Scientist: The target is a SWIM zinc finger family protein from Methanogenium.

Target sequence: MGERDAEEVIAEVCRLYGEKGEKAVRAARNGHVIQYHDFCVVIGTTDTYVVDEGFCTCGDFMYRESQCWHILAFRTAKALGMIVQRDEWYMDLL

Starting minibinder sequence: NSRRERRKFMIRLFVKMYEKGKMSKPEFIKALRAFFKHNGKNVSEEEIKEIMKSNSFEELEEKLQELL

A model of the two together, with the target as the first chain:
């Protein structure tokens, strides 16, 4: 992805989602969205959560069933090509 | 079916998190219901509680995976 295209994605995410978007962009840029062999995860403030396009193991998603900032971070990192790849099984780290 | 295998891995993850104390019983039930709903399955809290009467975490995992 070109630098201009990435800046456009970041600007749109922040415009559409405000503070949630800014948090998601920071997480994506900081390498906090990580793809293991079995699962993709987002490193959150207090814990690490398993995510995909429409699901997250965090408390916010489990009780509200709406897009949490972790799902947004996953989507943002995917769009930016910033998902960190790990040659490990997340299940083995539990 | 690789999609079914991925769903089985997610069930295994939830059971392991519950076993390790990373999820309370209410959190576990809510997570399972959200997951099944995400995959087009309406599973009641009562059905999950009945399955939670299993004699082992392995049996619990197997029974939950059968609902997929």
């Amino acid at each position: 992805m070109g630098e201009r295209d990435a800046e456009e994605v970041i600007a749109e995410v922040c415009r559409l989602y405000g503070e949630k978007g800014e948090k998601a962009v920071r997480a994506a840029r900081n390498g906090h969205v990580i793809q293991y062999h079995d699962f993709c995860v987002v490193i959150g403030t207090t814990d690490t959560y398993v995510v995909d396009e429409g699901f997250c193991t965090c408390g916010d998603f489990m009780y509200r069933e709406s897009q949490c900032w972790h799902i947004l971070a996953f989507r943002t990192a995917k769009a930016l090509g910033m998902i960190v790849q790990r040659d490990e099984w997340y299940m083995d780290l539990l | 079916n690789s999609r079914r295998e991925r769903r089985k891995f997610m069930i295994r993850l939830f059971v392991k998190m519950y076993e390790k104390g990373k999820m309370s019983k209410p959190e576990f039930i809510k997570a399972l219901r959200a997951f099944f709903k995400h995959n087009g399955k309406n599973v009641s809290e009562e059905e999950i509680k009945e399955i939670m009467k299993s004699n082992s975490f392995e049996e619990l995992e197997e029974k939950l995976q059968e609902l997929l």

All structures and binding outcomes here are computational estimates, and none has been measured.

What happens when the binder takes K20R in helix 1 together with A31S and K37L in helix 2?

Colleague: The combination is computed to be unfavorable, so the starting sequence remains the working design. Originally, binder K20 grazes target L94, A31 rests on target M62, and K37 forms a salt bridge with target E65. The mutant cannot be placed reliably on the target. Leucine cannot make that salt bridge and serine may suit methionine poorly, but no single mutation can be blamed.

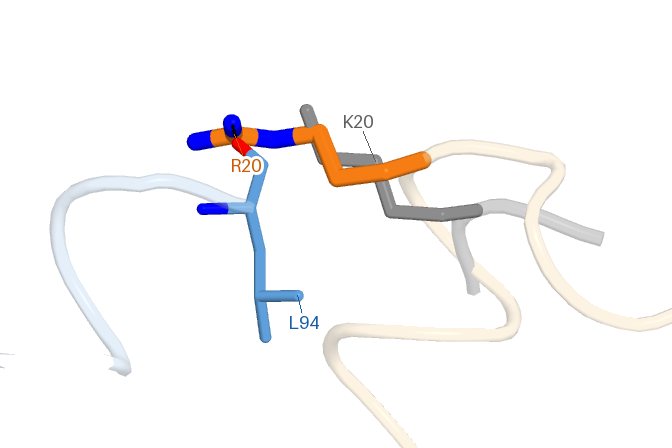
K20R is shown beside target L94, with the old side chain gray, the new one orange and the target blue. Throughout, dashed lines are the polar contacts of just the one model drawn; the discussion ignores those that don't recur across predictions.

Scientist: What about K25A, in helix 2?

Colleague: Predicted affinity is essentially unchanged, and K25 stays. Neither lysine nor alanine keeps a steady contact with the target, which probably explains why removing the charge matters so little.

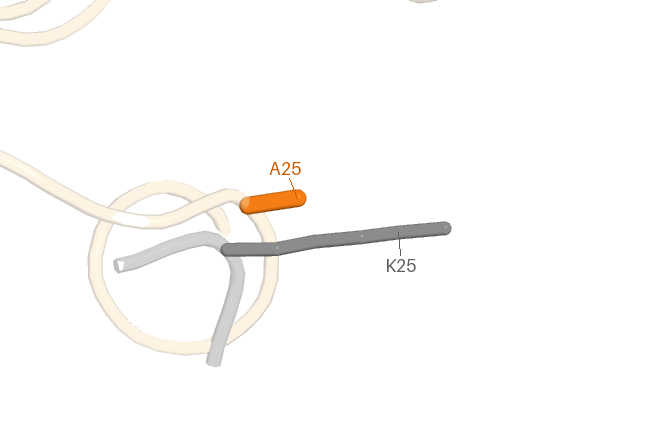
K25A is shown with no target residue close enough to draw.

Scientist: How does K16R in helix 1 fare?

Colleague: It is computed to be neutral, so we keep lysine. Both side chains lie against target M91 and L94, although arginine lacks lysine's hydrogen bond to the M91 backbone. That suggests the bond is dispensable.

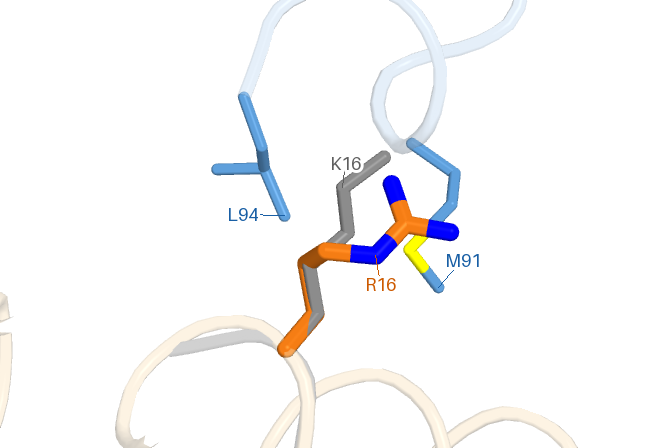
K16R is shown with target M91 and L94.

Scientist: And M23W, in the loop between those helices?

Colleague: That is expected to enhance affinity, and it joins the working design. Methionine has no lasting target contact, whereas tryptophan just reaches target T57. The larger ring may cover the edge of the interface, though so light a touch hardly explains the gain. Binder K16 also loses its hydrogen bond to target M91.

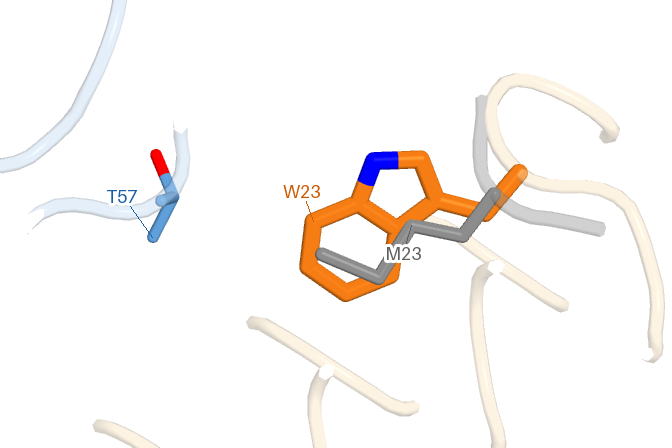
M23W is shown with target T57.

Scientist: With W23 in place, what does K37H do in helix 2?

Colleague: It is computed to be favorable and is carried forward. Lysine's salt bridge to target E65 gives way to a histidine hydrogen bond, with packing on E65 preserved. Elsewhere, binder K16 regains its bond to the target M91 backbone, and binder M17 meets target L94. The shorter, less flexible side chain may let the helices settle better.

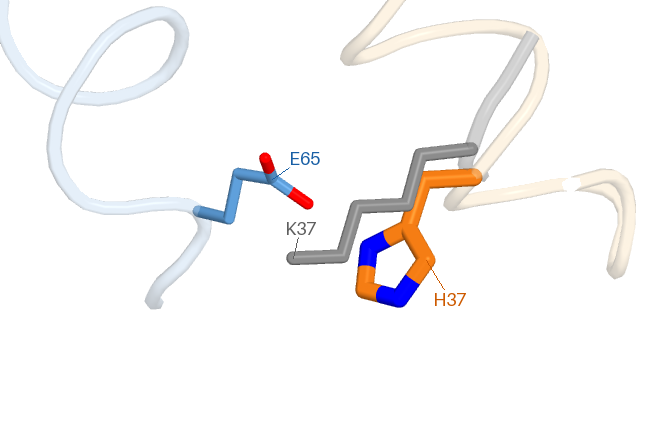
K37H is shown with target E65.

Scientist: What about A34H, a turn earlier in that helix?

Colleague: Affinity is expected to be greatly reduced, so alanine stays. A34 sits against target M62 and E65. Histidine keeps both, reaches target F61, and hydrogen bonds to E65 and the M62 backbone. However, binder M10 shifts from target V50 to F55, binder L13 leaves target L94, and binder F14 leaves target T57. Extra bulk may disturb the fit of helix 1, outweighing the new local bonds.

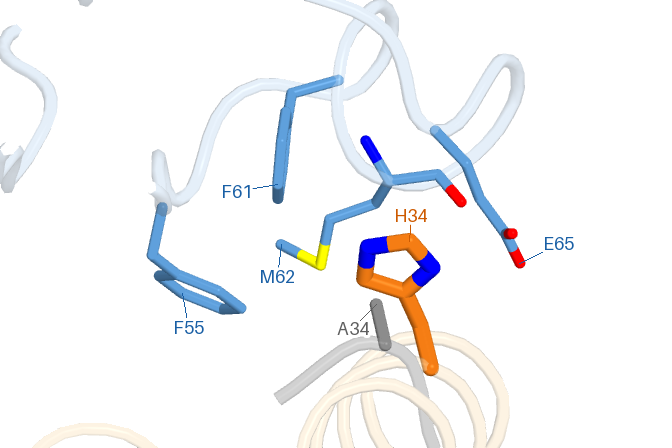
A34H is shown with target F55, F61, M62 and E65.

Scientist: How does L13D in helix 1 turn out?

Colleague: It is computed to be strongly unfavorable and is dropped. Leucine nestles among target F39, V50, M91 and L94, while the aspartate design has no dependable bound arrangement. The likely reason is that burying a carboxylate strips away its water, and these hydrophobic side chains offer nothing in return.

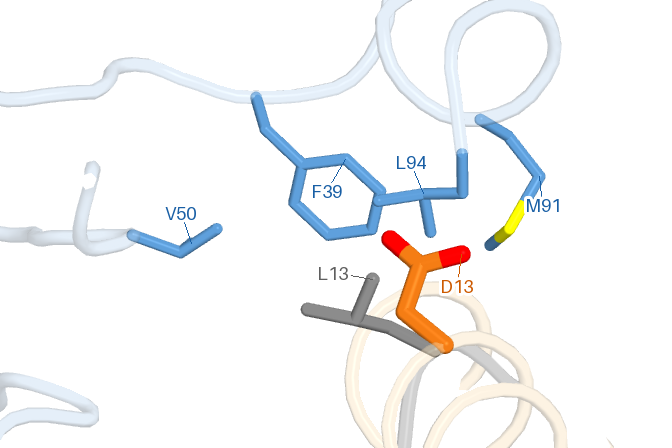
L13D is laid onto the earlier design's pose, with target F39, V50, M91 and L94.

Scientist: And K20W, further along the same helix?

Colleague: This mutation is expected to reduce affinity, so we retain K20. In the working design, lysine lies against target L94 and hydrogen bonds to its backbone. Tryptophan keeps only the packing. Binder F9 gains target W89, but binder L13 and K16 lose L94, and K16 loses its bond to target M91. The bulky ring may be displacing its neighbors.

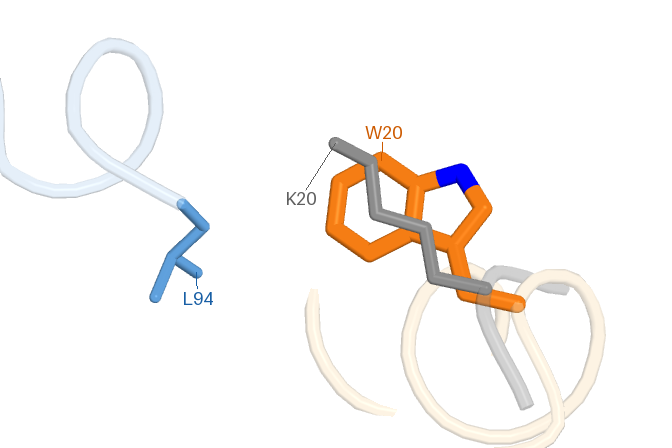
K20W is shown with target L94.

Scientist: What comes of K30Y in helix 2?

Colleague: A large reduction in affinity is expected, and the working design stands. Tyrosine preserves lysine's contacts with target M62 and Y63 and adds a hydrogen bond to the M62 backbone. Meanwhile, binder M10 moves from target V50 to F55, binder L13 loses target L94, and binder K16 loses its bond to target M91. As with A34H, a ring near M62 may unsettle the other helix, though the contacts don't fully explain so large a loss.

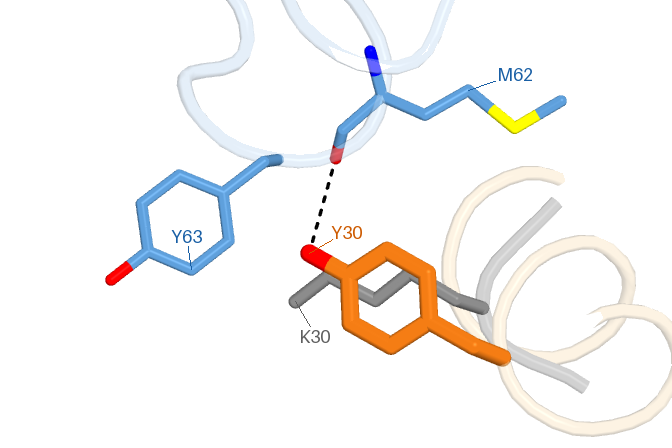
K30Y is shown with target M62 and Y63.

Scientist: What does F35Y do, also in helix 2?

Colleague: It is computed to be favorable, so Y35 enters the working design. Either ring rests on target F55. Tyrosine's hydroxyl might suit a partly exposed position, but no new contact appears to account for the gain.

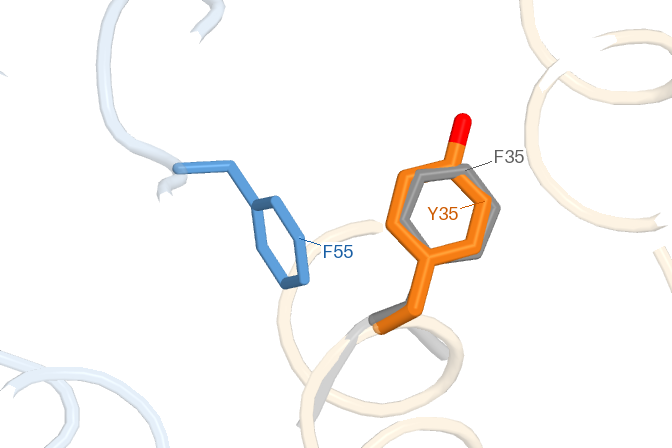
F35Y is shown with target F55.

Scientist: Suppose F9R and F14L in helix 1 come together with K30A in helix 2?

Colleague: Together they are expected to enhance affinity, and all three are carried forward. R9 lies on target F39 as phenylalanine did. F14 had contacted target F55 and T57, whereas L14 only brushes T57. A30 gives up lysine's packing and backbone hydrogen bond with target M62.

Elsewhere, binder R6 gains a salt bridge to target E53, binder L13 reaches target Y90, binder M10 trades target V50 for F55, and binder K20 stops packing against target L94. Smaller side chains may let helix 1 reseat, but the credit cannot be divided. The M10 shift also occurs in unfavorable designs, so it is no explanation alone.

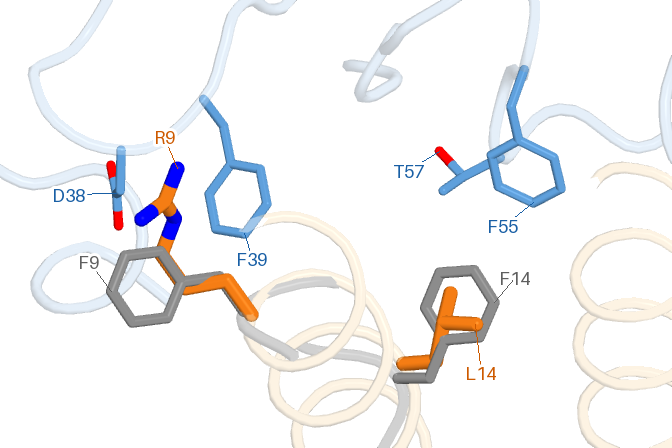
F9R and F14L are shown with target D38, F39, F55 and T57.

Scientist: From that design, what about H37R in helix 2?

Colleague: Expected affinity holds about level, and H37 stays. Arginine still lies against target E65, replacing histidine's hydrogen bond with a salt bridge. Taken with K37H, this suggests that a full positive charge offers no particular advantage here.

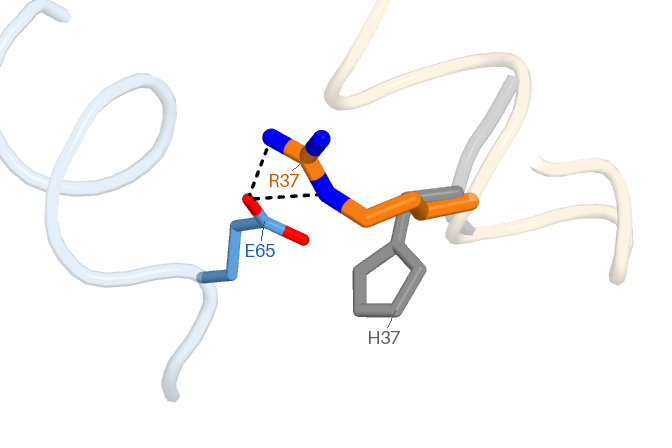
H37R is shown with target E65.

Scientist: And R12M in helix 1?

Colleague: That is computed to make little difference, so we keep R12. Arginine leans on target M91, while methionine only skims it. This contact may be peripheral, since loosening it and removing the charge has no clear cost.

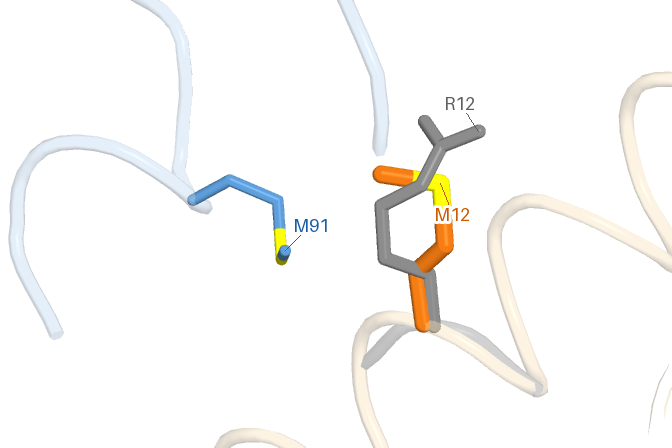
R12M is shown with target M91.

Scientist: How do R6Y and M10R in helix 1 fare alongside H38Y in helix 2?

Colleague: The design is computed to be highly unfavorable, and none of the three is kept. R6 had contacted target D52 and formed a salt bridge with E53, while Y6 merely grazes target D38. R10 keeps methionine's contact with target F39 and makes a salt bridge with D52, but loses target F55. Y38 retains target G54 and F55, exchanging histidine's hydrogen bond to the E53 backbone for one to D52. Losing E53 or putting charge beside the aromatic rings could be responsible, but this design cannot separate them.

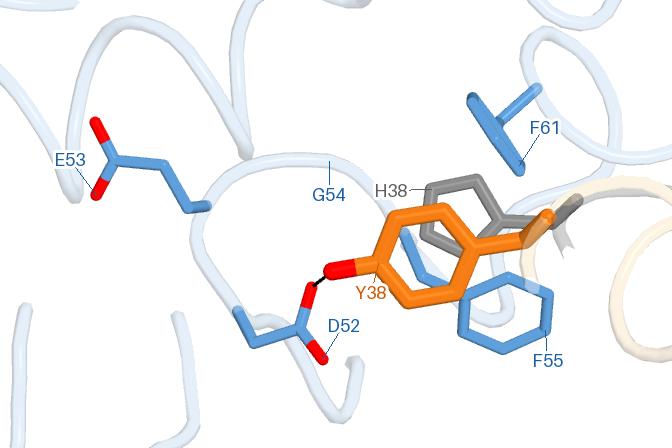
H38Y is shown with target D52, E53, G54, F55 and F61.

Scientist: What about M10Q on its own?

Colleague: It is expected to reduce affinity sharply, so methionine remains. M10 fits among target F39, D52 and F55, and the glutamine design yields no trustworthy placement. Glutamine is similar in size but polar, which points to a need for hydrophobic character. That would also fit the design containing M10R.

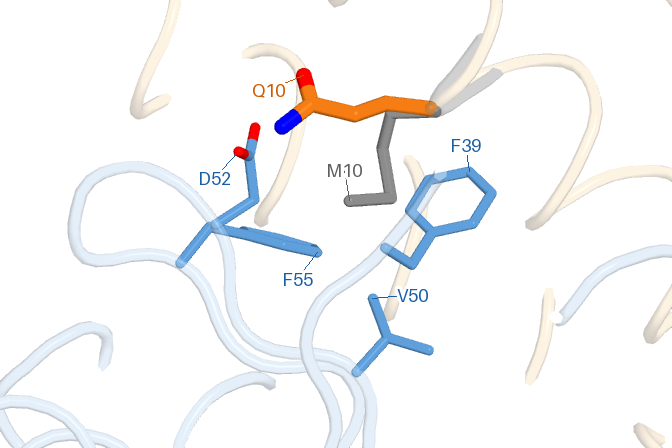
M10Q is laid onto the earlier design's pose, with target F39, V50, D52 and F55.

Scientist: What does K16V do in helix 1?

Colleague: Computed affinity is about the same, and K16 is retained. Valine keeps the contacts with target M91 and L94 without the backbone hydrogen bond, while binder K20 returns to L94. As with K16R, packing seems to be enough here.

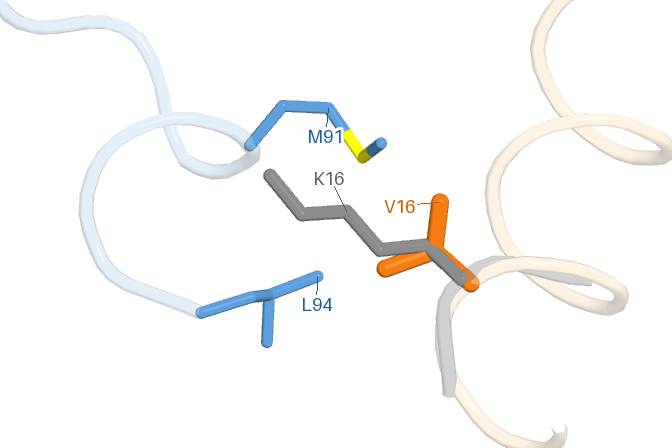
K16V is shown with target M91 and L94.

Scientist: And S2P, at the start of that helix?

Colleague: No real change in affinity is expected, so serine stays. Neither residue holds a contact with the target, and proline is often tolerated in a helix's first turn, where its missing amide hydrogen matters little.

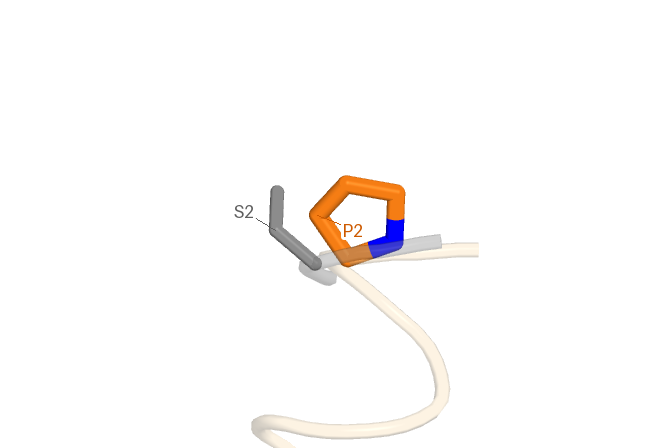
S2P is shown with no target residue near enough to draw.

Scientist: Which design comes out best overall?

Colleague: The one carrying F9R, F14L, M23W, K30A, F35Y and K37H. It is computed to be far more favorable than the start, and its interface is predicted with confidence.

Final sequence: NSRRERRKRMIRLLVKMYEKGKWSKPEFIAALRAYFHHNGKNVSEEEIKEIMKSNSFEELEEKLQELL

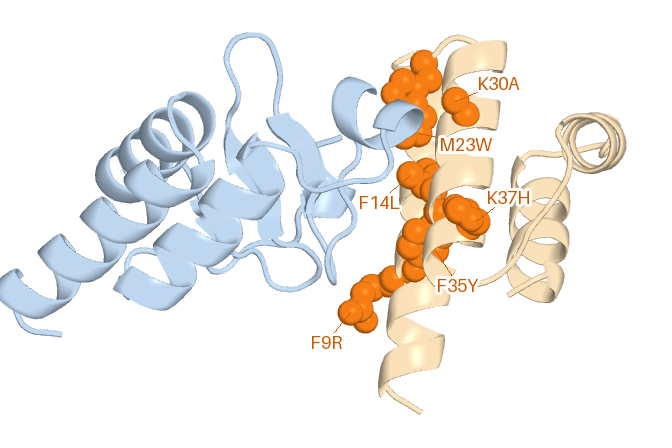
The whole final complex is shown with the target pale blue, the binder pale orange and side chains that differ from the start as orange spheres.

Scientist: So what does this target want from a binder?

Colleague: The predictions favor a hydrophobic center on helix 1, with binder M10 against target F39 and F55, and binder L13 among target F39, V50, Y90 and M91. Around it, binder R6 pairs with target E53 and binder R9 lies on F39, though neither is tested alone. Binder positions 12 and 16, beside target M91, are more forgiving.

On helix 2, they favor a small alanine at binder position 34 against target M62, tyrosine at 35 against target F55, and histidine or arginine at 37 to engage target E65. Binder A31 also rests on M62 and binder H38 bonds to the target E53 backbone, but both are changed only in combinations. In the binder's loop, tryptophan is favored at 23, where it ends up against target T57 and M62.

The predictions argue against polar or charged replacements at binder positions 10 and 13, and against bulky rings at 20, 30 and 34. Even where those rings add hydrogen bonds, contacts are lost elsewhere and expected affinity falls.